User: The target is a DUF1579 family protein from Streptomyces.

Target sequence: MHDLDFLLGSLRCLFRTGAVRTARVRPILGGHYYQLDLTHVRPRKKERIRGSWVLGWDRVDSAFVSYYFDDAGIQGTSTSPGWLDGHFVLTGSFVLGELQQHAVIKSDITRIDEDHFTIAEHIEKDGTWVLLDTQDCARKR

Starting binder: MSFFDKLMGLADKLSEAIIKDDKKKMEKYIKKVEKLLKKLSKKSKEKIKKKVKKLRKIAFSKGMFTDQKIFFVKALLIL

Folding the sequences together gives this model.
Amino acid sequence: MHDLDFLLGSLRCLFRTGAVRTARVRPILGGHYYQLDLTHVRPRKKERIRGSWVLGWDRVDSAFVSYYFDDAGIQGTSTSPGWLDGHFVLTGSFVLGELQQHAVIKSDITRIDEDHFTIAEHIEKDGTWVLLDTQDCARKR
Amino acid sequence: MSFFDKLMGLADKLSEAIIKDDKKKMEKYIKKVEKLLKKLSKKSKEKIKKKVKKLRKIAFSKGMFTDQKIFFVKALLIL
């Protein structure tokens, strides 16, 4: 679970579009999982929870497990071996509800420093990873 | 330049139009995507029509944030 400490506090992620997503992290179910409540920042509007991201540890497979679902109809599960050479890489299968399709997605989290990281999202196509978007994330302790 | 490279280039231009909320350019690049798919895709005319209809629905959606729109636009055209 120390590999997940980069999430502790609150997160503010900036997309290349200028959109901003925030997350607040809390332990759940006796501290076996971290839950992130995801919101999009809206000018002059109340923020509301638009997604959920739950992370834990699979002690049998020695891997981090991730469950994601949001208001855009994206949902899926993924796993990561943890941090390797500055990357926390999640790979898994997702439902893209708006597209009525499944996809294999890689989320490549790159550490910049103790309080900064990036997320690069990829879809698998014909044995290759195709980049979709990136986020620049900052942690507030 | 490959079919996929041309398609991703149009996806990027459509994405820029979505960010700026430039409806004329949004329609322009959706039409260019449709033309490219009809010319070079092996998909049936019905599958292309469904994909373009879905692309238009996403691009002009009032219920999505721009990051969500861009994600689905690119995913739709990749898959």
């Amino acid at each position: 679970m120390h590999d997940l400490d980069f999430l502790l506090g609150s997160l503010r992620c900036l997309f290349r579009t200028g959109a901003v997503r925030t997350a607040r992290v809390r332990p759940i179910l006796g501290g076996h999982y971290y839950q992130l409540d995801l919101t999009h920042v809206r000018p002059r509007k109340k923020e509301r929870i638009r997604g959920s991201w739950v992370l834990g540890w699979d002690r049998v497979d020695s891997a981090f497990v991730s469950y994601y679902f949001d208001d855009a109809g994206i949902q899926g599960t993924s796993t990561s071996p943890g941090w390797l050479d500055g990357h926390f890489v999640l790979t898994g299968s997702f439902v893209l509800g708006e597209l009525q399709q499944h996809a294999v997605i890689k989320s490549d989290i790159t550490r910049i420093d103790e309080d900064h990281f990036t997320i690069a999202e990829h879809i698998e196509k014909d044995g290759t990873w195709v980049l979709l978007d990136t986020q620049d994330c900052a942690r507030k302790r | 330049m490959s079919f996929f490279d041309k398609l991703m280039g149009l996806a990027d231009k459509l994405s820029e139009a979505i960010i700026k909320d430039d409806k004329k350019k949004m329609e322009k690049y959706i039409k260019k995507v449709e033309k490219l798919l009809k010319k070079l895709s092996k998909k049936s005319k019905e599958k292309i029509k469904k994909k373009v209809k879905k692309l238009r629905k996403i691009a002009f959606s009032k219920g999505m944030f721009t990051d969500q729109k861009i994600f689905f636009v690119k995913a739709l055209l990749i898959l």

Model: All structures and binding effects here are computed by a prediction model, not measured in a laboratory.

User: Can the V73I variant out-bind the starting design?

Model: No, it is predicted to fall far short. Binder Val73, in helix 4, has no lasting contact with the target, yet with isoleucine the model cannot place the binder reliably. The contacts don't explain why.

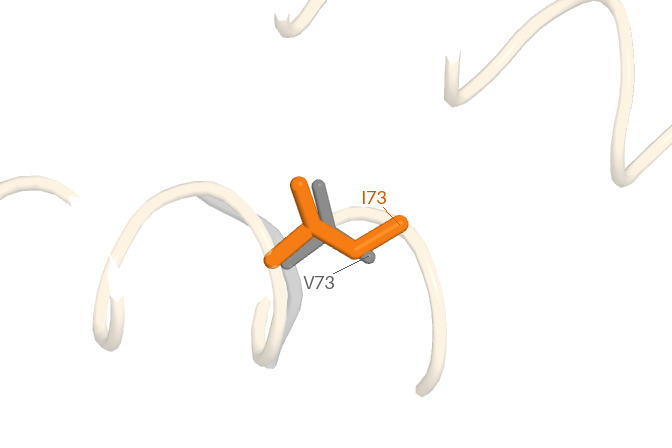
V73I overlaid on the earlier pose, with the old side chain gray and the new one orange; target residues, blue in these close-ups, are too distant to appear. Only one of the repeated predictions is pictured each time, with dashes for its possible hydrogen bonds; a bond that most other predictions lack is treated as absent in the text.

User: Is D67H+A75F going to bind worse?

Model: Yes, far worse in the prediction. In helix 4, binder Asp67 hydrogen-bonds to target His40, while Ala75 grazes target Leu96, Leu99, Ile123 and Leu132. The variant has no dependable placement. Either larger side chain might crowd the interface.

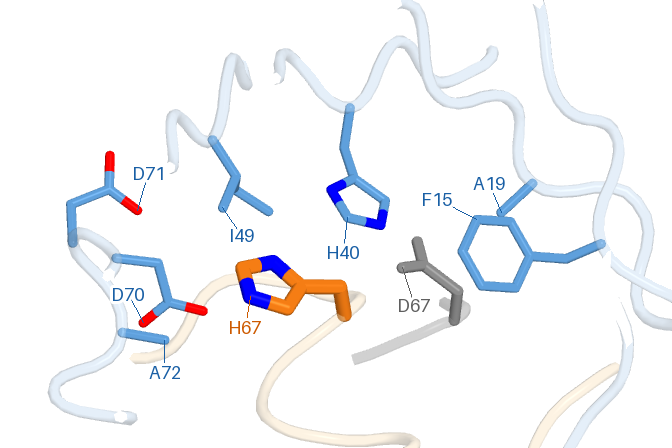
D67H with target Phe15, Ala19 and His40.

User: Would L76M leave the binder binding any differently?

Model: Yes, it is expected to bind far more weakly. Leu76 in binder helix 4 rests against target Leu99, and with the more flexible methionine the binding arrangement becomes uncertain.

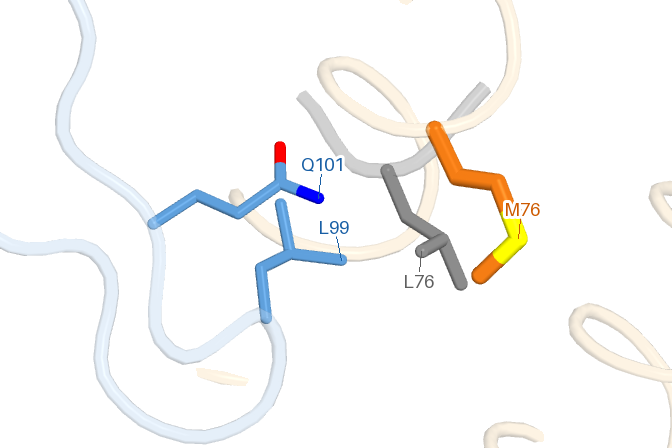
L76M with target Leu99 and Gln101.

User: Can F65W+Q68R+L76M+L79Q out-bind the starting design?

Model: No, it is predicted to fall short. The binder shifts, and its loop residue 65 moves from target His40, Arg42 and Arg50 to Glu47, Arg48 and Ile49. Binder Arg68 trades a hydrogen bond to target Asp71 for a salt bridge with Asp70, and binder Gln79 hydrogen-bonds to target Gln101. Binder Thr66 loses target Thr17, but Met76 keeps target Leu99, so methionine can fit in this context.

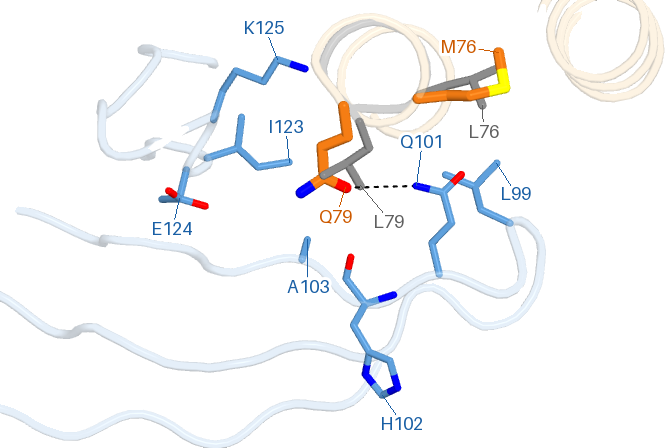
L79Q and L76M with target Leu99, Gln101, Ile123 and Lys125.

User: Is F4L+K57F+Q68Y+F71L going to bind worse?

Model: Yes, the model expects far worse and finds no convincing complex. The changes replace binder Phe4 against target Val130, Lys57 paired with target Glu98, Gln68 bonded to target Asp71, and Phe71 against target Ile74, Leu96 and Leu132. No single change can be blamed.

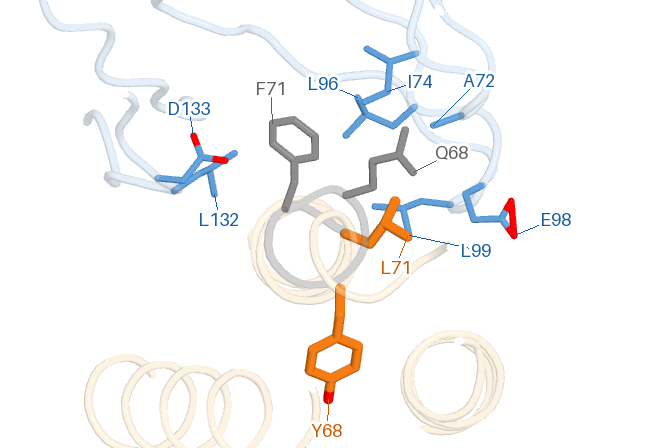
F71L and Q68Y overlaid on the earlier pose, with target Ala72, Ile74, Leu96 and Leu132.

User: Would S61D make any difference to binding?

Model: No, essentially none is predicted. Binder loop residue Ser61 has no stable target contact. Aspartate sits near the like charge of target Glu98, and hydrogen bonds from binder Thr66 and Gln68 disappear, apparently at little cost. The starting design remains the current lead.

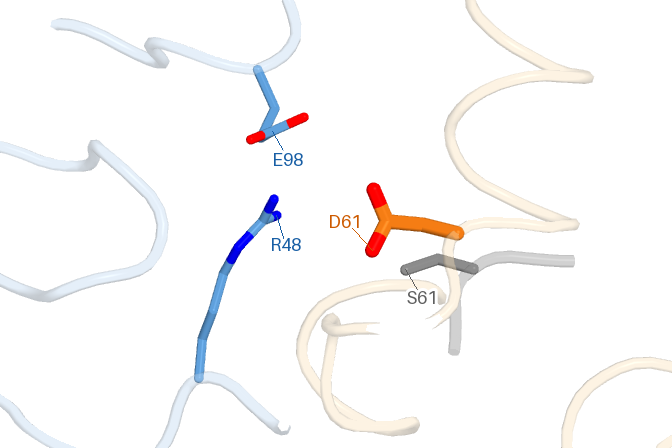
S61D with target Arg48 and Glu98.

User: Can F65S+D67E+F71L+L79N out-bind the current lead?

Model: No, it falls short in the prediction. Binder Glu67 gains a salt bridge with target Arg21, and Asn79 a hydrogen bond with target Gln101. However, Ser65 loses target Arg42 and Arg50, Leu71 loses target Ile74, and Asn79 loses target Ile123 and Lys125. The new polar links may not repay the lost packing.

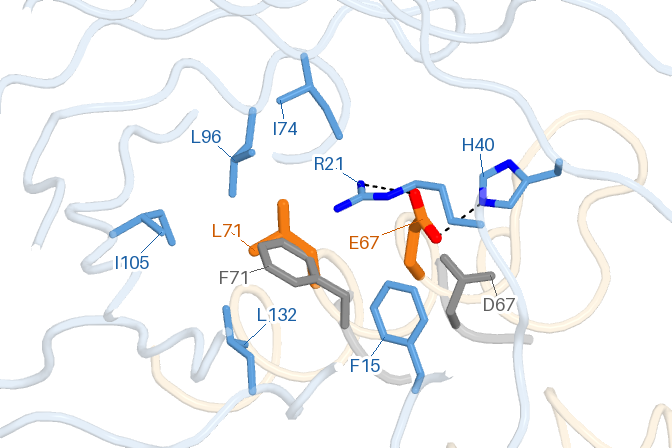
D67E and F71L with target Arg21, His40, Ile74 and Leu96.

User: Is K57E+F72Y going to bind worse?

Model: No, it is predicted to bind better and becomes the current lead. Binder Phe72, in helix 4, lies against target Ala72, Ile74, Glu98 and Leu99. Tyrosine keeps that packing, reaches target Leu96 and hydrogen-bonds to the backbone of target Ala72, Gly97 and Glu98. In binder helix 3, Glu57 gives up the salt bridge with target Glu98. Tyrosine's hydroxyl plausibly drives the gain, though the changes come together.

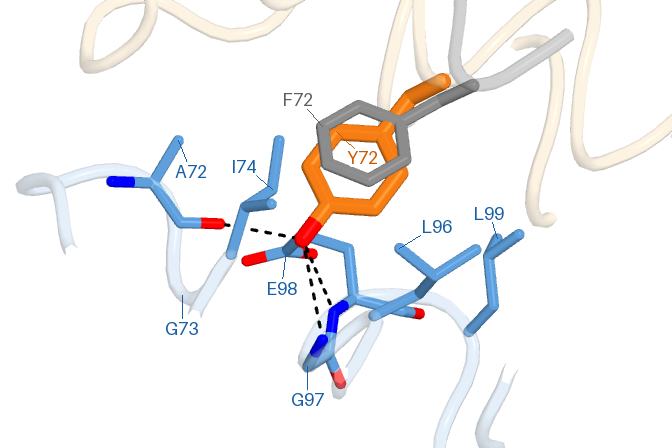
F72Y with target Ala72, Ile74, Gly97, Glu98 and Leu99.

User: Would D67Y alter binding?

Model: Yes, modelled binding is far weaker. Binder Asp67 touches target Phe15 in the current lead, and tyrosine also reaches His40 and Ile49. But the binder shifts, and its Lys54 loses a salt bridge with target Glu98. The ring seems to fit only by displacing the binder.

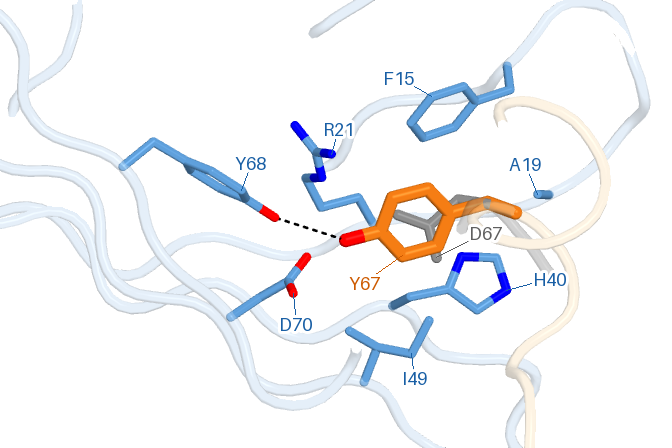
D67Y with target Phe15, His40 and Ile49.

User: Can Q68R out-bind the current lead?

Model: No, it is expected to fall far short. Gln68 in binder helix 4 hydrogen-bonds to target Asp71 and touches target Ala72. Arginine leaves the placement unresolved, despite the acids nearby. Its salt bridge in the earlier combination comes with a shifted binder, so it may be too long for this arrangement.

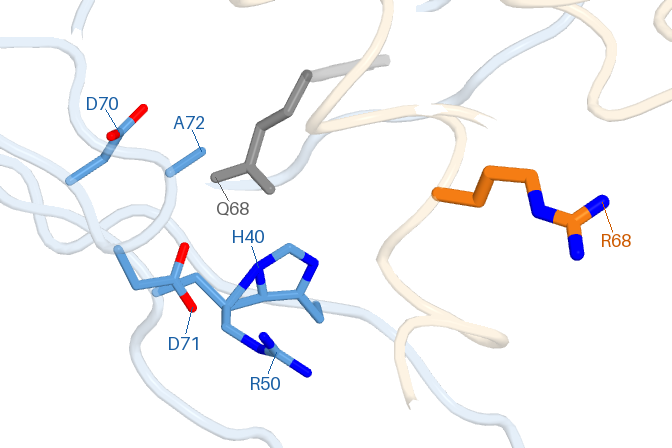
Q68R overlaid on the earlier pose, with target Asp70, Asp71 and Ala72.

User: Is L79I going to bind worse?

Model: No, predicted binding is better, making this the current lead. At the binder's C-terminus, isoleucine keeps leucine's contact with target Gln101 and its backbone hydrogen bond to target Lys125, but loses target Ile123. Elsewhere, binder Phe4 gains target Lys125, and Ile19 moves to target Arg42 and Lys45. The benefit may come from this resettling, as the local contacts don't explain it.

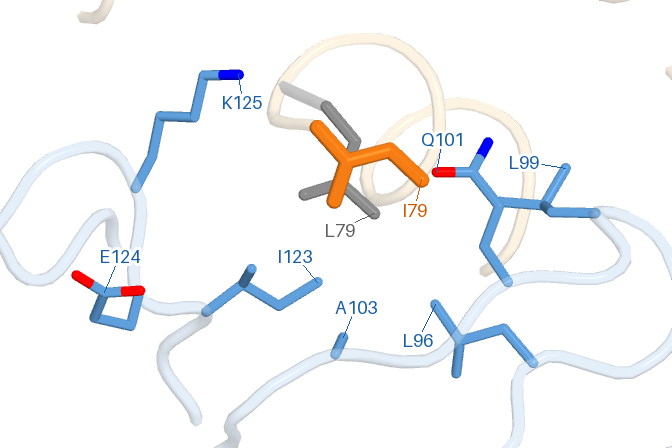
L79I with target Gln101, Ile123 and Lys125.

User: Would A75S bind any differently?

Model: Yes, far more weakly, according to the model. Like alanine, binder Ser75 only brushes target Leu96, Leu99, Ile123 and Leu132, but the binder shifts and loses the newly gained Phe4 and Ile19 contacts. A hydroxyl is probably costly among these nonpolar side chains.

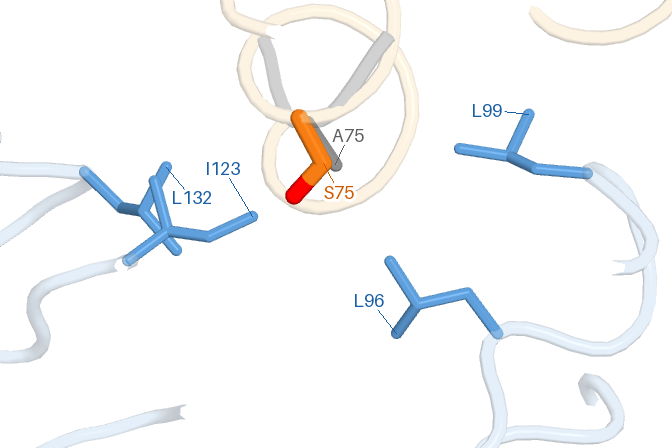
A75S with target Leu96, Leu99, Ile123 and Leu132.

User: Can D67E+I70H+F71D+Y72F out-bind the current lead?

Model: No, it is predicted to fall far short, with no reliable placement. Binder Asp67 now pairs with target Arg42, which binder Ile70 just skims. The variant alters both, puts a charge where binder Phe71 meets a hydrophobic patch, and removes binder Tyr72's hydroxyl. Those last changes look costly, but neither is isolated.

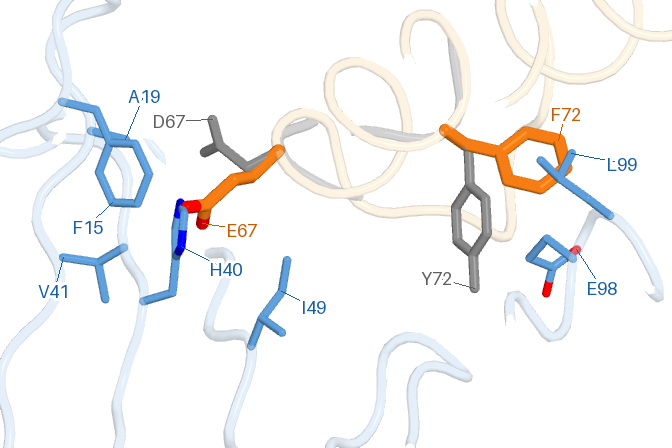
Y72F and D67E overlaid on the earlier pose, with target His40, Glu98 and Leu99.

User: Is Y72Q+L76M going to bind worse?

Model: Yes, far worse in the model. Of tyrosine's partners, binder Gln72 keeps only target Glu98, while Met76 still touches target Leu99. Losing the ring probably hurts, but L76M alone also fares badly in an earlier step.

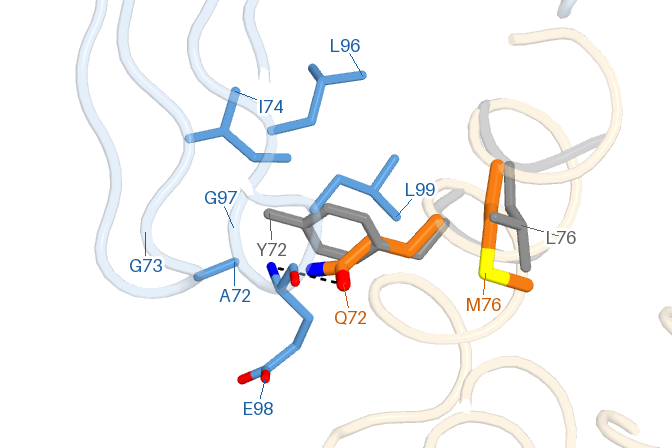
Y72Q and L76M with target Ile74, Leu96, Glu98 and Leu99.

User: Would Y72L+I78T change binding?

Model: Yes, it is expected to be far weaker. Binder Leu72 touches target Ile74, Leu96 and Leu99 but loses tyrosine's hydrogen bonds, and the binder shifts. In helix 4, Thr78 keeps isoleucine's contacts with target Ile123 and Val130 and adds a backbone hydrogen bond to target Lys125, without rescuing the variant.

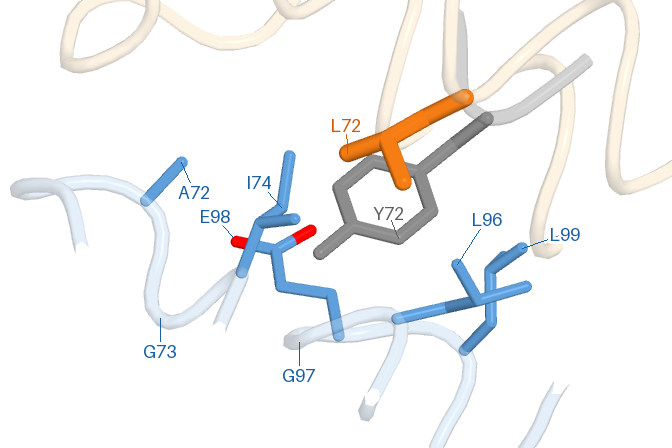
Y72L with target Ala72, Ile74, Leu96 and Leu99.

User: Can Y72L alone out-bind the current lead?

Model: No, it too is predicted to fall far short. Leucine touches target Ile74, Glu98 and Leu99, but the hydrogen bonds vanish and the binder shifts again. This change is enough for a large loss, suggesting that nonpolar contact alone cannot replace tyrosine.

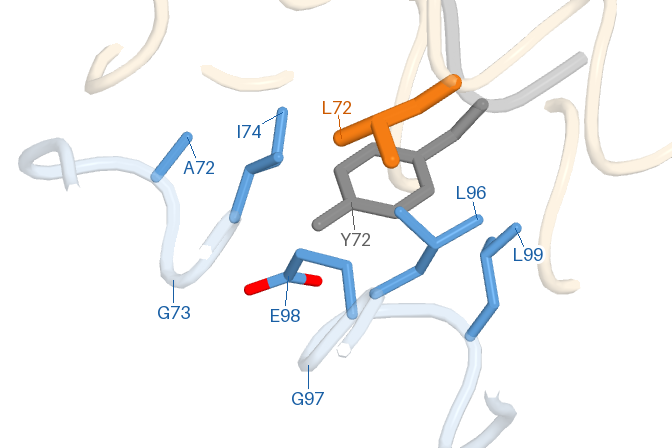
Y72L with target Gly73, Ile74, Gly97 and Glu98.

User: Is S15G+K43D+K49D+F65K going to bind worse?

Model: No, it is predicted to bind better and becomes the current lead. Binder Phe65 lies along target Glu47, Arg48 and Ile49. Lysine loses Ile49, but hydrogen-bonds to Arg48's backbone and forms a salt bridge with target Asp71. K43D removes a positive loop charge near target Lys125, while binder positions 15 and 49, in helices 1 and 3, make no lasting target contact before or after. Better charge matching may explain the gain, though no change is isolated.

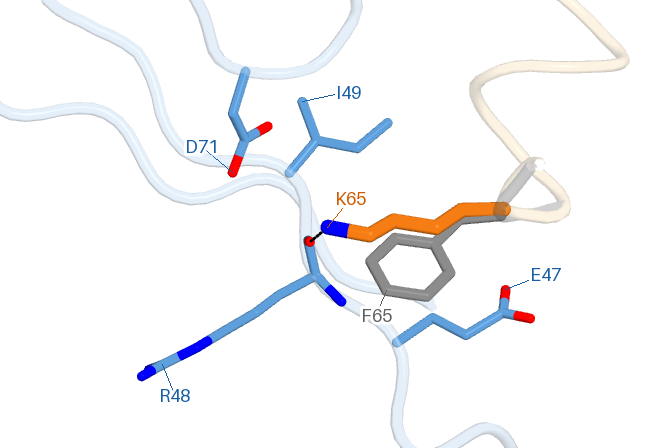
F65K with target Glu47, Arg48, Ile49 and Asp71.

User: Would A75Y bind any differently?

Model: Yes, far more weakly in the prediction. Where alanine makes only light contact, binder Tyr75 presses against target Leu96, Leu99, Ala103 and Ile123 and hydrogen-bonds to target Gln101. However, binder Tyr72 loses its bond to target Ala72, and Phe4 loses target Lys125. The added bulk seems to disturb more useful contacts.

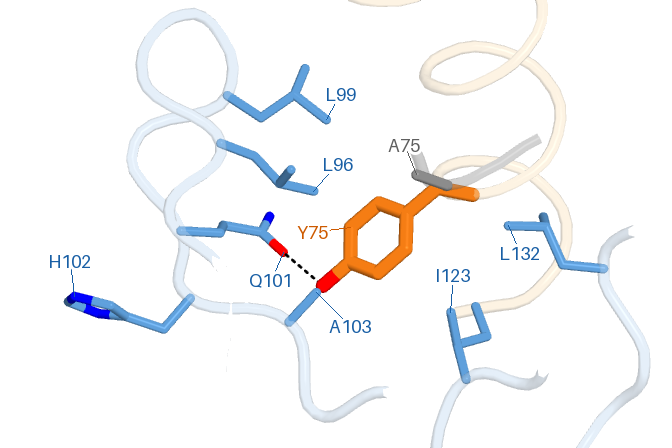
A75Y with target Leu96, Leu99, Gln101 and Ile123.

User: Which design comes out best?

Model: The one carrying S15G+K43D+K49D+K57E+F65K+F72Y+L79I, predicted to bind far better than the start, with a confidently modelled interface.

Final binder: MSFFDKLMGLADKLGEAIIKDDKKKMEKYIKKVEKLLKKLSKDSKEKIDKKVKKLREIAFSKGMKTDQKIFYVKALLII

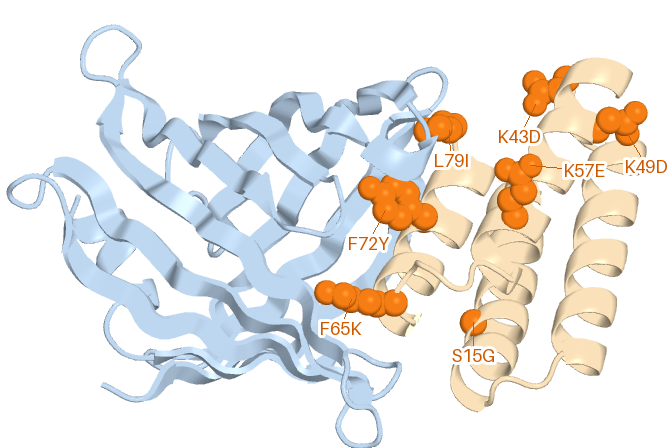
The final complex, with the target pale blue, the binder pale orange and side chains that differ from the start as orange spheres.

User: What does this target want from a binder?

Model: The predictions favor an interface carried by binder helix 4. Position 72 suits tyrosine, which combines hydrophobic packing with hydrogen bonds to the target backbone at Ala72, Gly73, Gly97 and Glu98. Around it, binder Phe71, Leu76 and Ile78 cover target Ile74, Leu96, Leu99, Ile123, Val130 and Leu132. Position 75 does best small and nonpolar, as alanine, and isoleucine beats leucine at 79.

On the polar side, the model favors binder Asp67 by target His40 and Arg42, and Gln68 by target Ala72. Binder Lys65 paired with target Asp71 also looks useful, though it arrives with other changes.

The predictions argue against replacing binder Tyr72, putting serine or a ring at 75, or using tyrosine at 67 or arginine at 68. Even the conservative V73I and L76M are costly in the starting design, and extra contacts offer little when they unseat the rest of the interface.